The target was a DUF6265 domain-containing protein.

Target sequence: MAEIIIILAKLLGVWEGIQGSGIYHEEWRRLSNNLLEGRAYMVKKGEIINPENLKIVIEDDEVYYVADVSHNEAPVRFRMTSFSETILVFENPSHDFPQKITYDLAEEGWLKAVIEAEREGKIRKVEFRLKKTD

Starting nanobody binder, numbered sequentially along the chain: EVQLQASGGGLVQPGGSLRLSCAASGIRLIFYDVSWYRQAPGKQREVVATIGDDGGTNYQDSVEGRFTISRDMAKNTVYLQMNSLKPEDTAVYFCNAETFGMIMRSYWGQGTQVTVSS

Here is the predicted structure of the unmutated complex.
């Protein structure tokens, strides 16, 4: 678990990038060794939309990505299924979209994220290319 | 509560035209990718046209040149103008609105029946 804490430190900070017609924003801060707190949103036409409250939590030797996108729905949890020095993979095969989140931090100053799921027998992927801005 | 309401279906002769409407409440469609899907009896649902939040459009090959997707941001409504209709276009038509974050938000309207028959 100590090595995961070190790898998660690469995620800390403020990340932004163009996504479709807007700018996607994601930020992470460490609240404890076992808890990162994040926030995400899109800016389109000068307005903030799609706010998400995020967490990465270490519980019982497992790591979870937790996304809370609506007060009317329970948060969605994705279990970390693999990691390397620069790549984090979180999965929830029971979720509609995504079922898999991949963060790639190999390039200094960049966070490349891919979300994906199988839909109607085919894999759908959405990619985010985010630059560190702090 | 998010709601999408598809309307404008009906019975039309081959070569005729219909305009479908997808009106939204609870979300502003200008921020969403909006698609029209159709499902014929016994077939899988398929996408026929998409208008992105940037205004870009994409069409299934079988409808390109005949169908036009558009939006009216003041009415929070997306349209599908269907011209030169063929019996093969007979289906229930559904609208869908999607936007991206780490969790995709996706909403579906109830279907509206389009029947093309002589």
């Amino acid at each position: 678990m100590a090595e995961i804490i070190i790898i998660l430190a690469k995620l800390l900070g403020v990340w932004e990038g163009i996504q479709g017609s807007g700018i996607y924003h994601e930020e992470w801060r460490r609240l404890s060794n076992n808890l990162l707190e994040g926030r995400a949103y899109m800016v389109k036409k000068g307005e903030i939309i799609n706010p998400e409250n995020l967490k990465i939590v270490i519980e019982d030797d497992e790591v979870y990505y937790v996304a809370d996108v609506s007060h009317n729905e329970a948060p969605v949890r994705f279990r970390m299924t693999s990691f390397s020095e620069t790549i984090l993979v979180f999965e929830n095969p029971s979720h509609d979209f995504p079922q898999k989140i991949t963060y790639d931090l190999a390039e200094e100053g960049w966070l490349k994220a891919v979300i994906e799921a199988e839909r109607e027998g085919k894999i759908r992927k959405v990619e985010f290319r985010l630059k560190k801005t702090d | 509560e998010v709601q999408l309401q598809a309307s404008g279906g009906g019975l039309v002769q081959p070569g005729g035209s219909l305009r479908l409407s997808c009106a939204a409440s609870g979300i502003r469609l200008i921020f969403y990718d909006v698609s029209w899907y159709r499902q014929a009896p016994g077939k899988q649902r398929e996408v026929v046209a998409t208008i992105g939040d940037d205004g870009g459009t994409n069409y299934q090959d079988s409808v390109e040149g005949r169908f036009t997707i558009s939006r009216d941001m003041a009415k929070n409504t997306v349209y599908l103008q269907m011209n030169s209709l063929k019996p093969e276009d007979t289906a229930v038509y559904f609208c869908n609105a999607e936007t991206f974050g780490m969790i995709m938000r996706s909403y579906w309207g109830q279907g509206t029946q389009v029947t093309v028959s002589s």

All structures and outcomes described here were predicted by a model, and none was measured in an experiment.

The first step put tyrosine in place of the binder's Arg28 (CDR1) and serine in place of Thr99 (CDR3). Predicted binding was weaker than for the starting design, which remained the reference. Ser99 kept the hydrogen bond to target Asn50, but Tyr28 found no lasting contact to replace the salt bridge with target Glu47, making the lost charge pair the likelier cause.

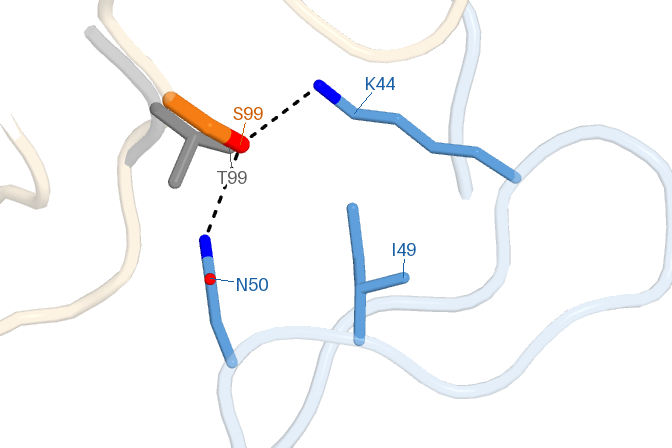
Serine (new, orange) in place of Thr99 (old, gray), with target Lys44, Ile49 and Asn50 (blue). Only one of the repeated predictions is pictured each time, with dashes for its possible hydrogen bonds; the description keeps to bonds found in a majority of the models.

Tyrosine in place of Phe100 and leucine in place of Ile103, both in CDR3, left predicted binding about the same, and neither was kept. Tyr100 added hydrogen bonds to target Asn50 and Arg124 and packing against Phe97. Leu103 still lay against target Ala67, Val69 and Phe78, trading His95 for Val76, so this nonpolar patch appeared to accept either isomer.

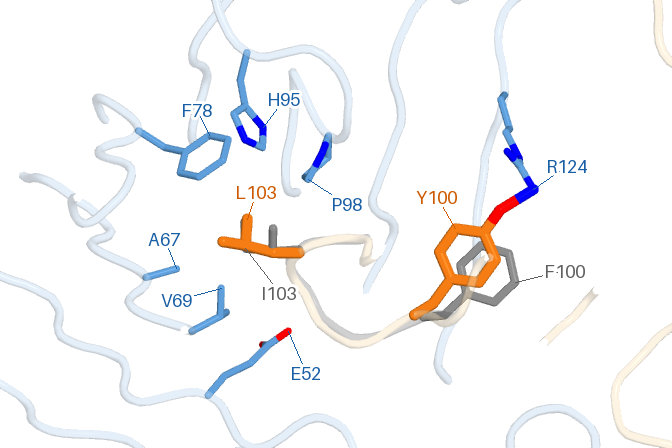
Leucine in place of Ile103 and tyrosine in place of Phe100, with target Ala67, Val69, Phe78 and Arg124.

Step three, with leucine in place of both Thr99 and Met104 in CDR3, gave a predicted gain and became the reference. Leu99 exchanged a hydrogen bond to target Asn50 for packing against Ile49 and Asn50. Leu104 stayed on target Phe97 but no longer reached Arg119. The new nonpolar contact at position 99 may have helped, though either swap could have been responsible.

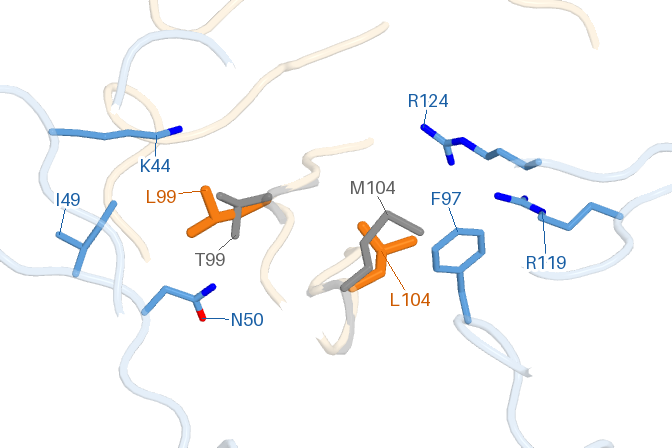
Leucine in place of Met104 and of Thr99, with target Ile49, Asn50, Phe97 and Arg119.

With lysine in place of Arg28 and tyrosine in place of Phe100, the design was expected to be a stronger binder, and both swaps were carried forward. Lys28, still positive, preserved the salt bridge to target Glu47. Tyr100 rested on target Phe97 and Val126, while both this position and binder Glu98 lost contact with target Arg124. Binder Arg105 gained a hydrogen bond to the backbone of target Pro51, but the contacts did not clearly explain the improvement.

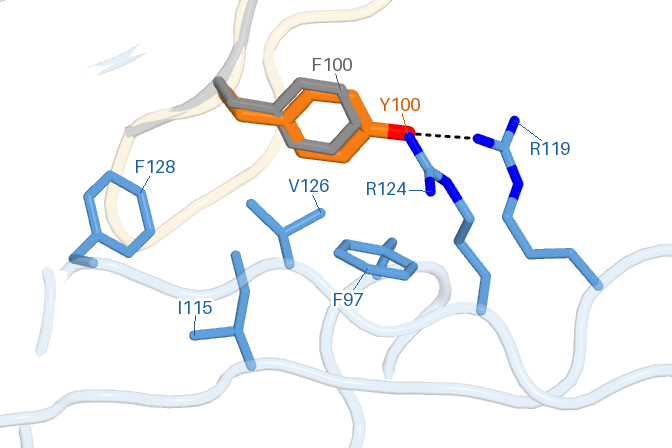
Tyrosine in place of Phe100, with target Phe97, Arg124 and Val126.

Step five introduced tryptophan in place of Tyr100, glutamate in place of Gly101 and aspartate in place of Ile103. Predicted binding was far weaker, and the reference stood. The variant could not be placed reliably on the target. Gly101 had only grazed target residues including Glu52, which might repel a glutamate, and aspartate would bring a charge to the nonpolar patch that Ile103 had covered.

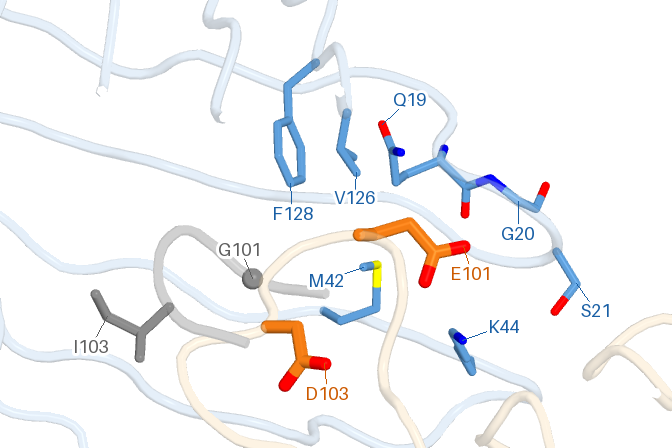
Aspartate in place of Ile103 and glutamate in place of Gly101, overlaid on the earlier design's pose, with target Ser21, Met42, Lys44 and Phe128.

Glycine in place of Asp53 (CDR2), serine in place of Tyr100 and valine in place of Leu104 produced a large predicted loss and were dropped. The binding geometry became uncertain. Glycine could not reproduce Asp53's salt bridge to target Lys44, and serine lacked the ring that had covered target Phe97 and Val126; either may have mattered.

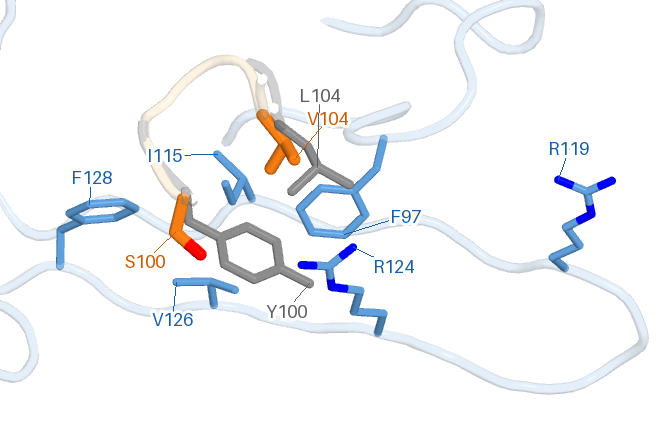
Serine in place of Tyr100 and valine in place of Leu104, with target Phe97, Arg119 and Val126.

Next came serine in place of Gly101, valine in place of Leu104 and histidine in place of Arg105. This variant was expected to be a weaker binder and was set aside. Val104 kept its packing and backbone hydrogen bond with target Phe97. His105 bonded to target Asn50 and Glu52 but lacked arginine's bonds to the Pro51 and Val69 backbone. Binder Met102 and Ile103 both lost their backbone hydrogen bonds to target Glu52, suggesting that the loop sat differently.

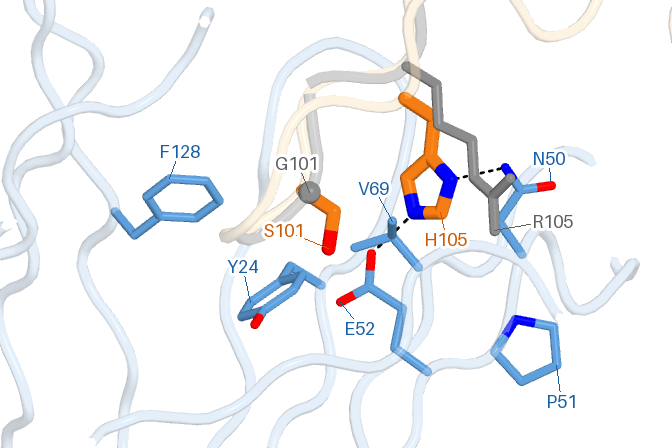
Histidine in place of Arg105 and serine in place of Gly101, with target Asn50, Pro51, Glu52 and Val69.

Step eight combined threonine in place of Asp54 and serine in place of Asn58, both in CDR2, with arginine in place of Met102 in CDR3. Predicted binding was stronger, and all three entered the reference. Met102 had lain against target Tyr24, Tyr103, Ile115 and Phe128. Arg102 formed a salt bridge with target Glu26 and hydrogen bonds to Tyr24, Tyr65 and Tyr103, engaging polar groups that methionine could not readily use. Thr54 settled against target Gly20 and Ser21, whereas Asp54 had only brushed Ser21, and position 58 had no persistent contact before or after. Arginine seemed the likeliest contributor, although it was not tested alone.

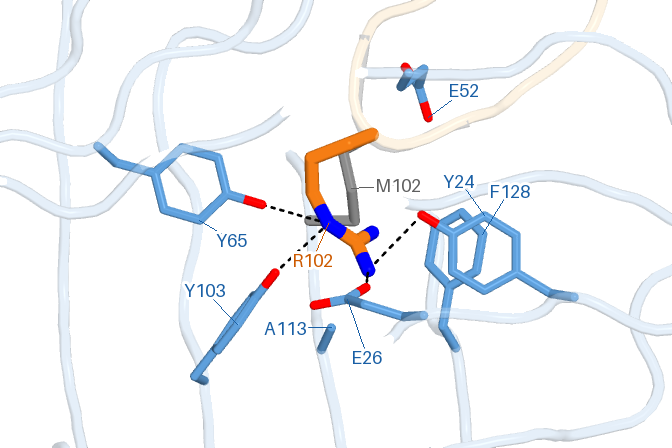
Arginine in place of Met102, with target Tyr24, Glu26, Tyr65 and Tyr103.

With asparagine in place of Asp53, aspartate in place of Gly101 and lysine in place of Ile103, predicted binding was far weaker, so the reference was retained. No dependable arrangement of the complex emerged. Plausible causes were removal of the charge paired with target Lys44, a new acid near Glu52, and a lysine on the nonpolar patch around Phe78.

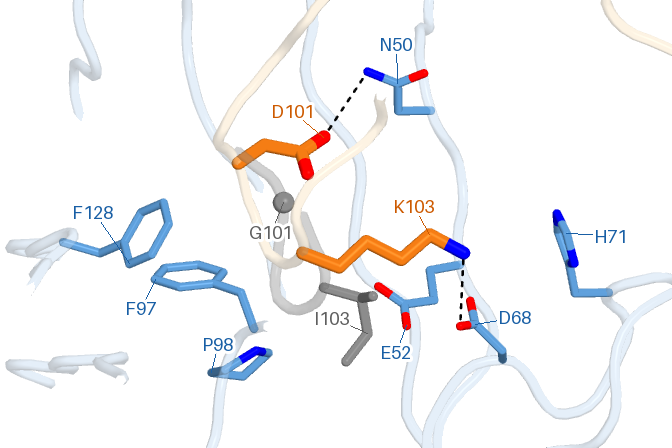
Lysine in place of Ile103 and aspartate in place of Gly101, with target Asn50, Glu52, Asp68 and Phe97.

Tyrosine in place of both Leu99 and Leu104 brought a large predicted loss, and the leucines stayed. They had rested against target Asn50 and Phe97, respectively. The rings may have been too bulky for these sites, but the variant's position was too uncertain to show this.

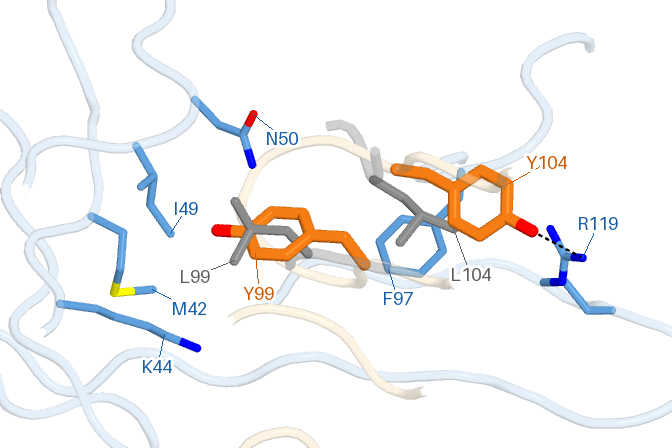
Tyrosine in place of Leu104 and of Leu99, with target Ile49, Asn50 and Phe97.

Step eleven tried glycine in place of Asp53 and lysine in place of Arg102. The design was expected to be a far weaker binder and was discarded. Although its contacts could not be assigned with confidence, glycine had no side chain to offer target Ser21 or Lys44. Lysine kept the positive charge but, being shorter and lacking arginine's broad guanidinium group, probably could not span target Glu26 and the surrounding tyrosines.

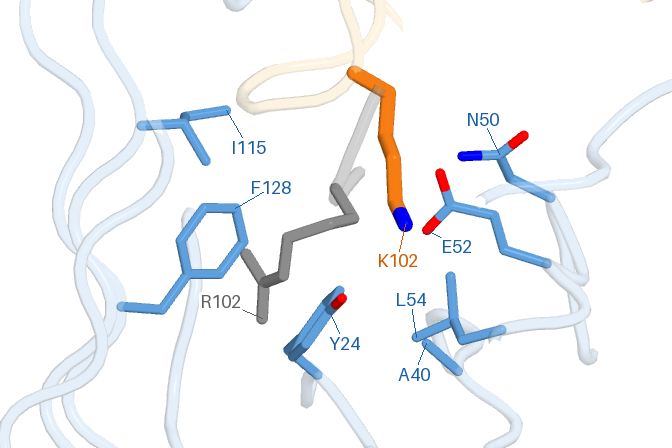
Lysine in place of Arg102, overlaid on the earlier design's pose, with target Tyr24, Glu52 and Phe128.

Tryptophan in place of Phe31 (CDR1) and leucine in place of Ile103 made no appreciable difference to predicted binding, and the reference was unchanged. Trp31 reproduced phenylalanine's packing against target Lys44, Lys45, Glu47 and Ile49, so the larger ring appeared to be tolerated. Leu103 again traded target His95 for Val76.

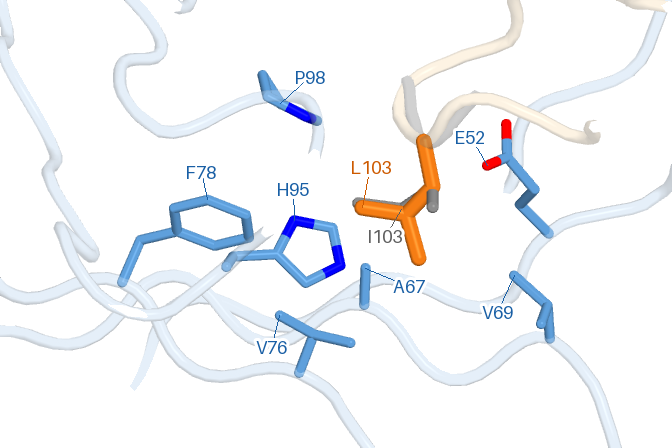
Leucine in place of Ile103, with target Ala67, Val69, Val76, Phe78 and His95.

For histidine in place of Phe31 and isoleucine in place of Leu99, the outcome was a predicted loss, and neither swap was adopted. Ile99 still touched target Asn50. His31 formed a hydrogen bond to target Glu47 but stopped packing against it and Lys45, while binder Asp53 lost its bond to the backbone of target Ser21. The smaller, more polar ring may have covered this surface less well.

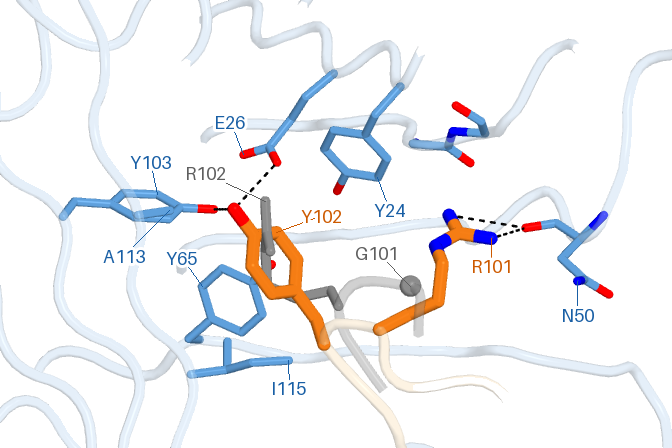
Histidine in place of Phe31 and isoleucine in place of Leu99 is not drawn here; this view shows tyrosine in place of Arg102 and arginine in place of Gly101, with target Tyr24, Glu26, Tyr65 and Tyr103.

The step run just before that one, from the same reference, put arginine in place of Gly101 and tyrosine in place of Arg102. Predicted binding was far weaker, and both swaps were rejected. The complex was poorly defined. Tyrosine could not supply the salt bridge to target Glu26, and a long side chain at position 101 may have crowded the loop.

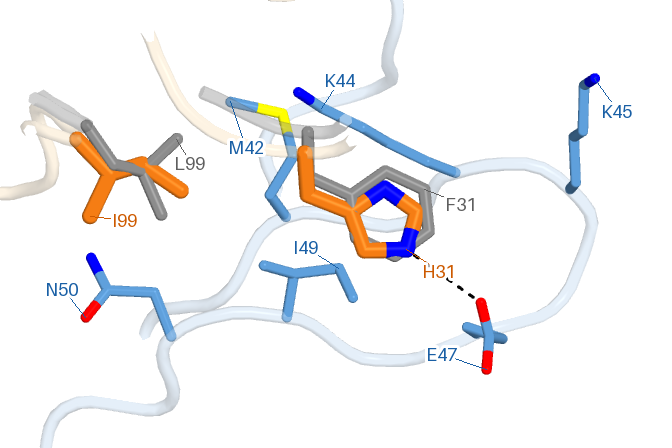
Histidine in place of Phe31 and isoleucine in place of Leu99, with target Lys44, Lys45, Glu47 and Asn50.

Threonine in place of each of Ile30 (CDR1), Asp53 and Ile103 resulted in a large predicted loss, leaving the reference as it was. No trustworthy binding mode was found. The swaps removed the charge facing target Lys44 and reduced the nonpolar surface offered to Lys45 and the Phe78 patch, any of which could have contributed.

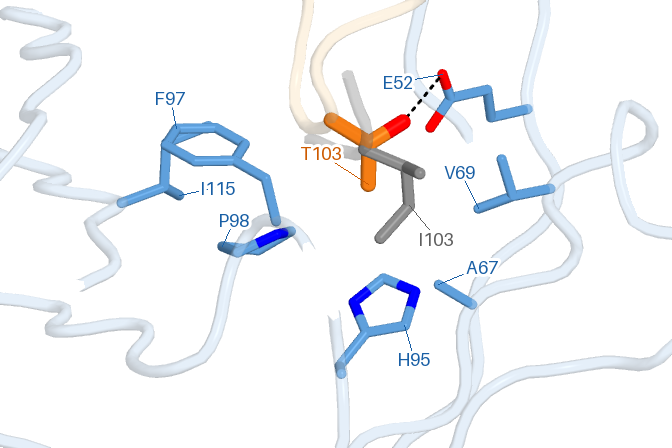
Threonine in place of Ile103, with target Glu52, Ala67, Val69 and His95.

The best design was the reference from step eight, carrying Lys28, Thr54, Ser58, Leu99, Tyr100, Arg102 and Leu104. Its interface was modelled with confidence, and it was expected to be a far stronger binder than the starting nanobody.

Final sequence: EVQLQASGGGLVQPGGSLRLSCAASGIKLIFYDVSWYRQAPGKQREVVATIGDTGGTSYQDSVEGRFTISRDMAKNTVYLQMNSLKPEDTAVYFCNAELYGRILRSYWGQGTQVTVSS

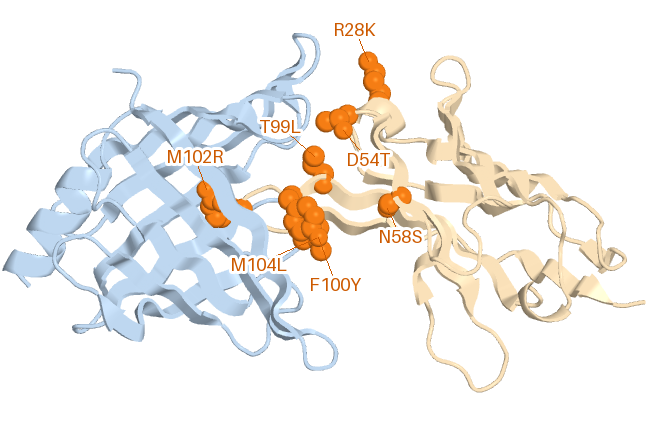
The whole final complex, with the target pale blue, the binder pale orange and side chains that differ from the start as orange spheres.

Overall, the predictions favored a CDR3 with arginine at 102 for target Glu26 and its neighboring tyrosines, isoleucine or leucine at 103 for the nonpolar patch, and backbone bonds from both to target Glu52. Around this core, they favored binder glycine at 101, leucine at 99 and 104, and tyrosine or phenylalanine at 100. In the other loops, they favored a positive residue at 28 for target Glu47, a large aromatic ring at 31, and aspartate at 53 for target Ser21 and Lys44. Because swaps were always made in groups, the cautions remained inferences: predicted losses accompanied every replacement of binder Asp53, Gly101 or Arg102, as well as polar or charged residues at 103, histidine at 31, and tyrosines at 99 and 104.